# Reading the interface between a minibinder and an AraC effector-binding domain

The target is an AraC effector-binding domain-containing protein from Paenibacillaceae, possibly just one domain of it.

Target sequence: MTCEIVTRTFILDGIRKECLFKDFPTAISSVKAEFADRTQGISSEADTELIFYRTTDEELHPERHENFYYGRLVNGDSELAEGLERIRITEQKFVSTVYRGIIEDIWKGYQAINEYLKEHSLQKDSSSVVVELYDQRFNPEFADSEMEIYMPIKV

The site spans helices, strands and loops, and is met by a three-helix minibinder of 70 residues.

Starting binder sequence: VREQFEEFQEEYFEMMENGPTYDEMLDFIKEYMDFFYANKDALAEEDPELLQEMKQMAYMLALVAMQLNP

On the target, one helical patch presents F21, K22, F24 and P25, and another presents W107, Y110, Q111 and N114. Strands contribute Y53 and V130, while loops supply L60, H61, P62 and the acidic pair E104 and D105.

Each candidate changes the incumbent, the best design so far, and replaces it only by ranking higher. All structures and shifts in binding are computed, with none confirmed by measurement.

## Around the target's P62 loop and F21

Which better describes the F13V candidate: a stronger binder than the starting design, or a weaker one? Neither; it is predicted to bind equivalently. In the binder's first helix, F13 rests against target P62, whereas the shorter valine finds no lasting partner. That ring contact appears dispensable, and the starting design stays.

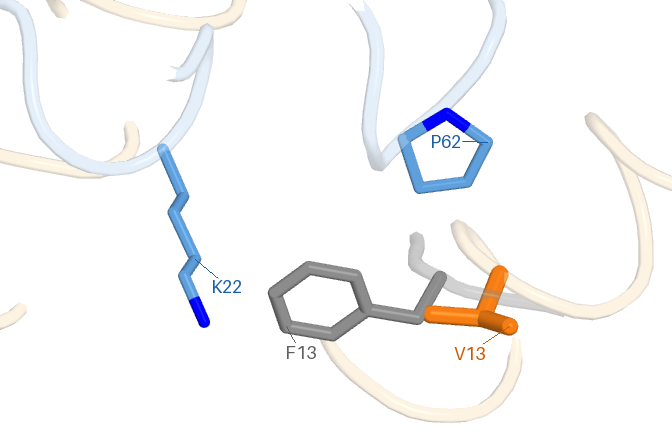
F13V beside target K22 and P62, with the old side chain gray, the new one orange and target residues blue. In every panel, a dashed line is a polar contact in that particular model; the description keeps to bonds found in a majority of the models.

Could you say whether V64T is a favorable change for binding? Yes, the prediction is favorable. Valine in the third helix lies against target F21 and L60, while threonine only grazes F21 and R64. Elsewhere, binder Y12 gains contact with target F21, and binder E17 with target P62. Trading a methyl for a hydroxyl may suit this partly polar spot, or let the first helix settle closer. V64T is carried forward.

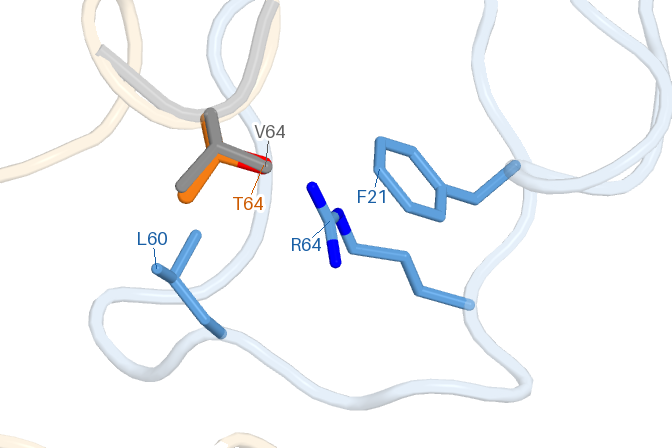
V64T with target F21, L60 and R64.

## Along the binder's third helix

With K55Y, is binding tightened or loosened? Seemingly neither, in the model. Both side chains lie against target E104. Binder K40 gains a salt bridge to that glutamate while binder A58 loses touch with it, so the differences may cancel. Lysine stays.

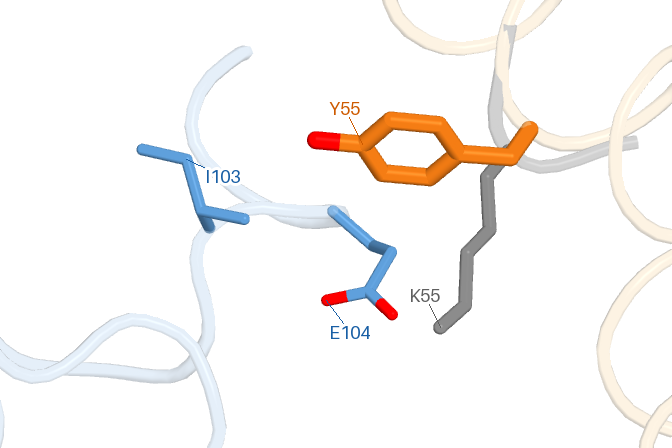
K55Y with target I103 and E104.

In which direction does Q56S shift affinity? Neither; predicted affinity is about unchanged. Serine still meets target P25, as glutamine does, which suggests that the longer side chain adds little here. The change is not kept.

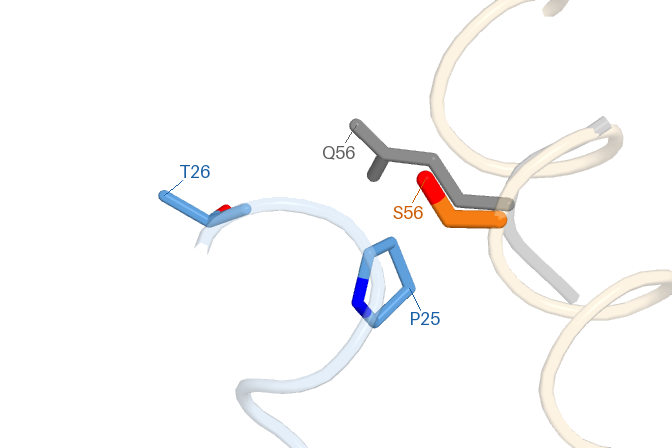
Q56S near target P25 and T26.

Is the M66K+Q67F candidate a stronger binder than the incumbent, or a weaker one? A far weaker one, by prediction. Binder M66 nestles among target Y53, Y110 and V130. Lysine keeps those neighbors, adding hydrogen bonds to both tyrosines and a salt bridge to target E132. Phenylalanine at 67 touches target F21, Y53 and L60 but gives up glutamine's hydrogen bonds to target R64 and E66.

Burying a charge can cost more than its new bonds repay, though the lost glutamine bonds could also be responsible. Both changes are dropped.

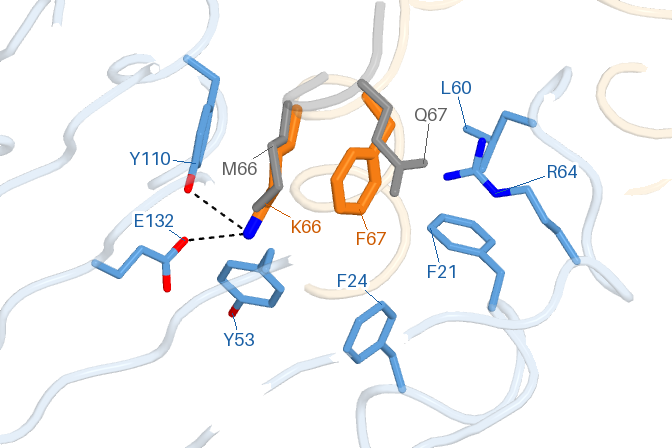
M66K+Q67F among target F21, Y53, L60, R64, Y110 and E132.

Would M60D be a favorable change? No, it is predicted to be unfavorable. Binder M60 spans target F21, K22 and P25, but aspartate reaches only F21, and binder E17 loses target P62. A short, charged side chain is probably a poor cover for this largely nonpolar patch. The incumbent stands.

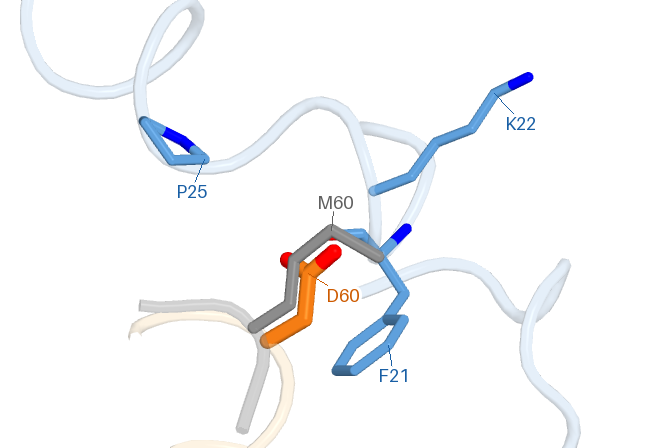
M60D facing target F21, K22 and P25.

Does T64I tighten binding or loosen it? It loosens it, by the look of the prediction. Isoleucine presses on target F21 and L60, where threonine makes only glancing contacts, but binder Y12, E17 and L68 all lose packing. Since valine also ranks below threonine, a nonpolar side chain here may gain local contact at its neighbors' expense. Threonine stays.

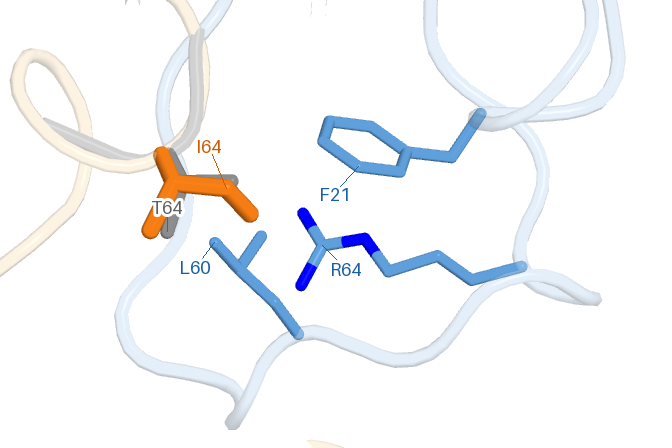
T64I with target F21, L60 and R64.

## The first helix and the flanks of the site

Which way does E17D move affinity? Neither way; it is expected to stay much the same. Binder E17 leans on target P62, while the shorter aspartate just brushes H61 and P62. That packing seems to matter little by itself, and glutamate remains.

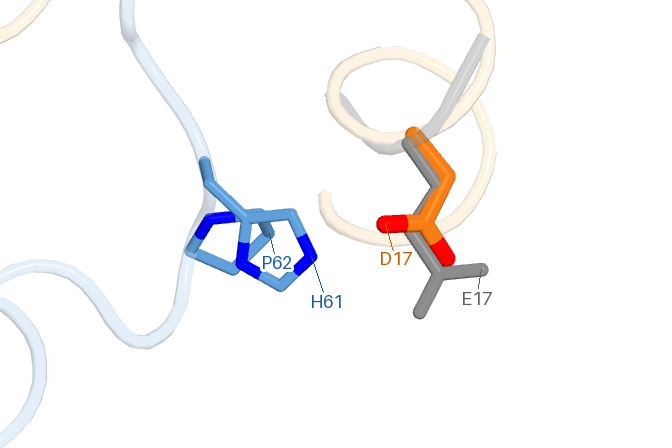
E17D beside target H61 and P62.

Does M16I+Y59I make a stronger binder or a weaker one? Neither; computed binding is equivalent. Binder position 16 shifts from target L60 and P62 to H61 and P62, and binder E17 loses its P62 contact. Binder Y59 has no consistent partner in the incumbent, whereas isoleucine reaches target F24. The contacts are rearranged without evident benefit, and neither change is kept.

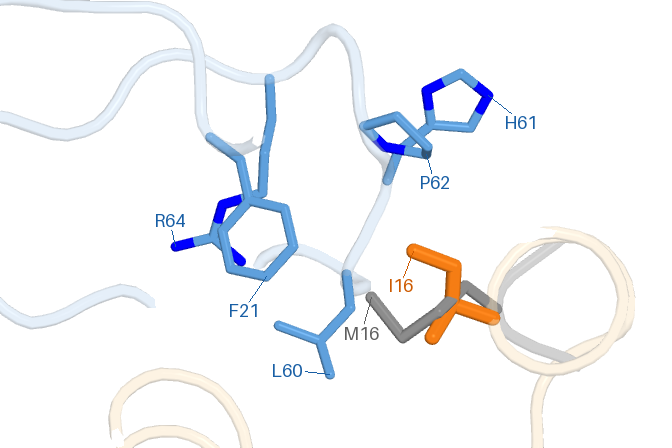
M16I with target F21, L60, H61, P62 and R64.

Is Y22Q+L68F favorable for binding? No, it is modelled as unfavorable. Glutamine loses the contact that binder Y22 makes with target N114. Phenylalanine at 68 keeps the backbone hydrogen bond to target K124 but loses leucine's contact with target L60. Either loss might explain the result, which new contacts from binder T64, A65 and P70 do not rescue. The incumbent holds.

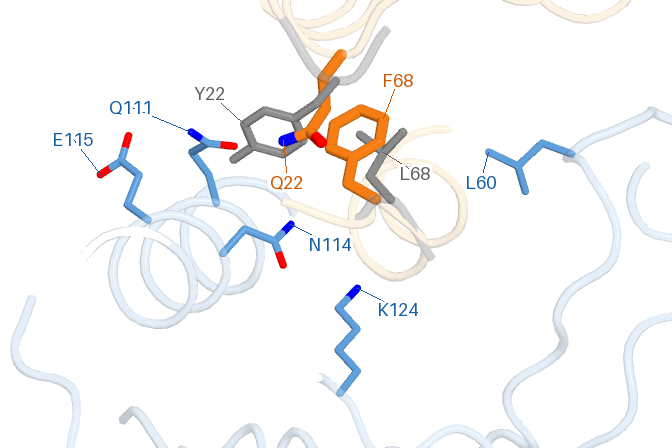
Y22Q+L68F with target L60, Q111, N114, E115 and K124.

## The helical patches at target F21 and W107

With M60L, is binding tightened or loosened? Tightened, according to the prediction. Leucine covers the same target residues as methionine: F21, K22 and P25. Binder E17 now hydrogen-bonds to target H61 and binder Y59 meets target P25, while some other contacts lapse, including the bond from binder Q67 to target E66. The contacts alone do not explain the gain, but leucine is less flexible and may lose less freedom on binding. M60L joins V64T in the incumbent.

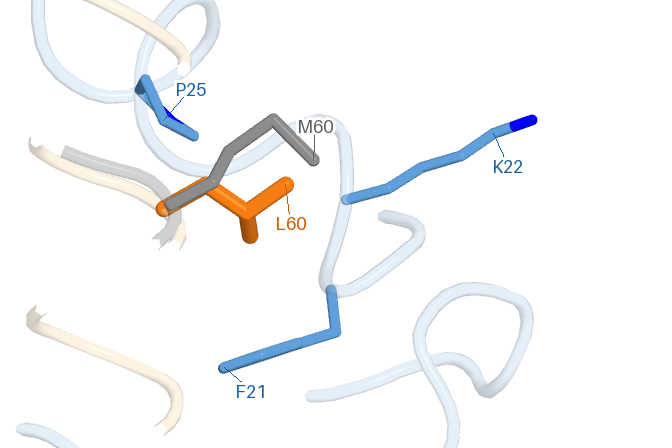
M60L facing target F21, K22 and P25.

In which direction does I29Y+K55M shift affinity? Downward; predicted affinity drops sharply. Tyrosine at 29 keeps isoleucine's contact with target W107 and adds a hydrogen bond to target D105. However, binder K30 and M33 lose W107 as other residues meet it, and binder L26 loses target Q111. Methionine at 55 also forfeits the salt bridge that lysine now makes to target E104.

The bulky tyrosine may disturb the second helix's fit, but its effect cannot be separated from the lost charge pair. Neither change is kept.

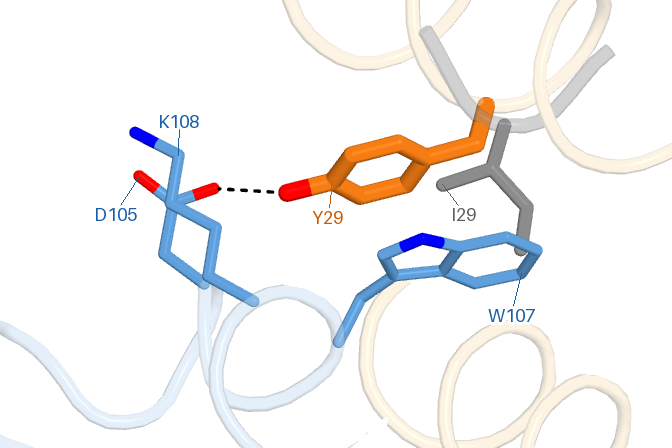
I29Y beside target D105, W107 and K108.

## Facing the target's loops

Is the E17M candidate stronger or weaker than the incumbent? Neither; it is expected to bind about as well. Methionine keeps glutamate's contact with target H61 but loses the hydrogen bond, suggesting that this bond contributes little on balance. Glutamate stays.

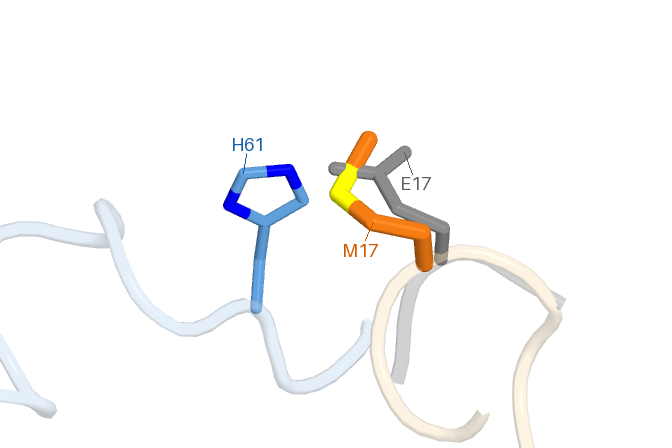
E17M next to target H61.

Could Y37R be a favorable change? It is predicted to be neutral. Binder Y37 lies against target I102 and D105 and hydrogen-bonds to the latter. Arginine forms a salt bridge with D105 instead, but brings its positive charge near target K108. Repulsion and lost packing may offset the attraction, and the incumbent is unchanged.

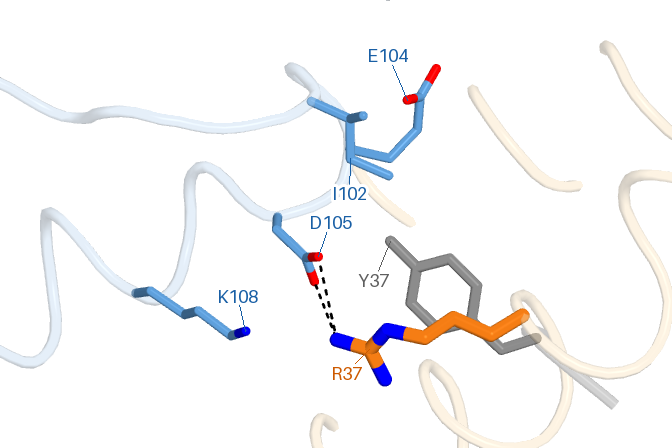
Y37R with target I102, E104, D105 and K108.

Does K40W+P70T tighten or loosen binding? Seemingly neither, as computed. Binder K40 skims target I102, whereas tryptophan settles against both I102 and E104; meanwhile, binder M33 loses E104. Threonine at 70 meets target N114 just as proline does. The added bulk brings no apparent net benefit, so the pair is set aside.

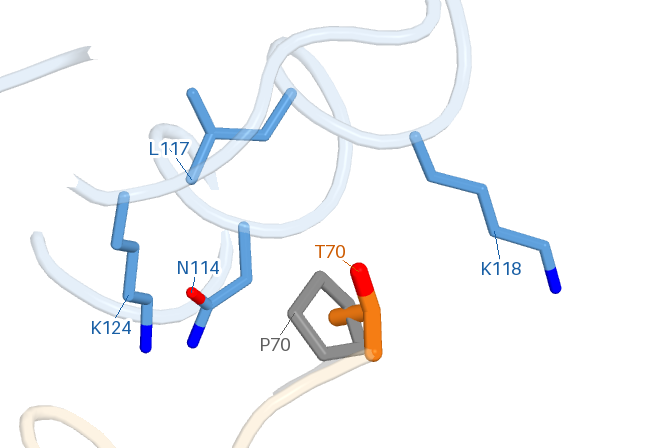
P70T near target N114, L117, K118 and K124.

## Around the target's aromatic residues

Which way does Y59G shift affinity? Neither way; modelled affinity holds about level. Binder Y59 touches target P25 and I28 and hydrogen-bonds to target Y53, and glycine retains none of this. The contacts do not explain why so large a deletion is tolerated, especially as glycine tends to destabilize helices. Tyrosine stays.

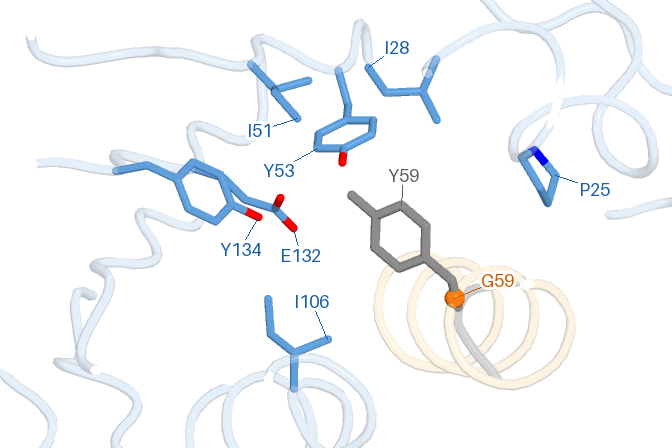
Y59G with target P25, I28, I51, Y53 and I106.

Which better describes Y37H+A65L: a stronger binder than the incumbent, or a weaker one? A stronger binder, by prediction. Histidine at 37 preserves the hydrogen bond to target D105 while letting go of I102. Binder A65 offers only a backbone hydrogen bond to target N114; leucine keeps it and also reaches target W107, Y110 and Q111. Binder P70 gains target K118.

Filling space beside aromatic rings is a plausible source of the gain, although neither change is tested alone. Both are carried forward.

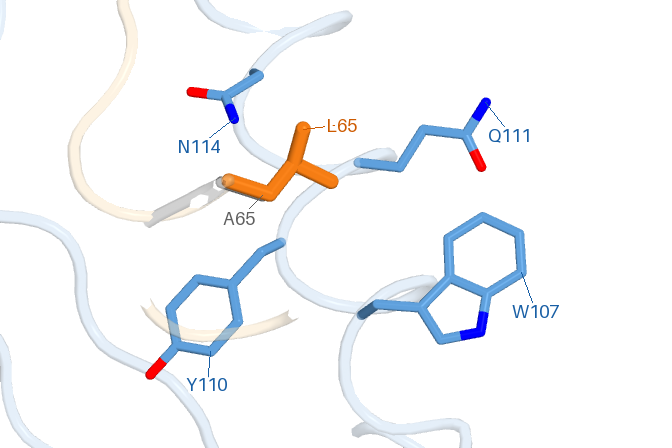
A65L with target W107, Y110, Q111 and N114.

Would you call Q67S a favorable change? In the prediction it is neither helpful nor harmful. Serine keeps contact with target L60 but loses glutamine's contact with target F21 and its hydrogen bond to target R64. Binder M16 picks up F21 as binder T64 releases it, and binder L65 loses target Y110. Glutamine's reach seems unnecessary, but without a gain the incumbent stays.

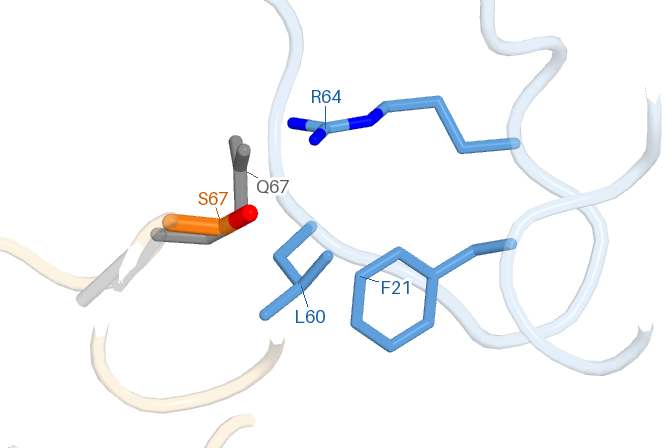
Q67S beside target F21, L60 and R64.

## The interface as a whole

The best design overall carries Y37H+M60L+V64T+A65L. It is predicted to bind far better than the start, with a confidently modelled interface.

Its sequence: VREQFEEFQEEYFEMMENGPTYDEMLDFIKEYMDFFHANKDALAEEDPELLQEMKQMAYLLALTLMQLNP

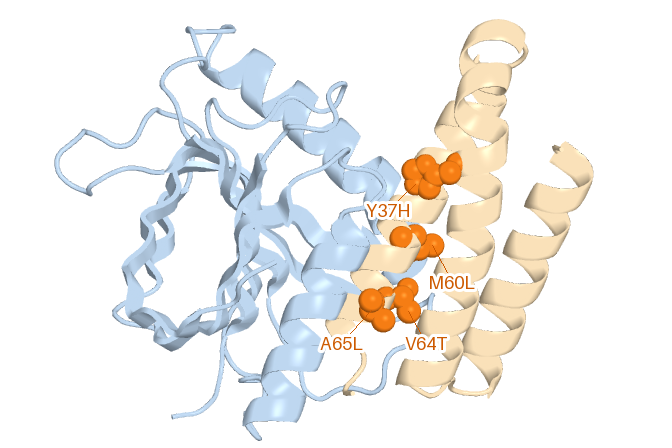
The whole final complex, with the target pale blue, the binder pale orange and side chains that differ from the start as orange spheres.

The predictions favor a binder whose third helix brings well-fitted nonpolar side chains to the target's aromatic patches. Leucine at binder position 60 covers target F21, K22 and P25, and methionine at 66 sits among target Y53, Y110 and V130. Leucine at 65, against target W107 and Y110, is favored together with histidine at 37, which hydrogen-bonds to target D105. Position 64 does better with small, polar threonine than with valine or isoleucine. In the best model, binder L26, I29, K30 and M33 also gather around target W107, and binder K55 pairs with target E104.

The predictions argue against aspartate at binder position 60 and against three pairings: lysine at 66 with phenylalanine at 67, tyrosine at 29 with methionine at 55, and glutamine at 22 with phenylalanine at 68. Binder positions 13, 17, 56 and 59 tolerate the changes tried. Overall, they favor a snug nonpolar fit that leaves neighboring residues well seated, while an extra hydrogen bond or salt bridge is no assurance of a gain.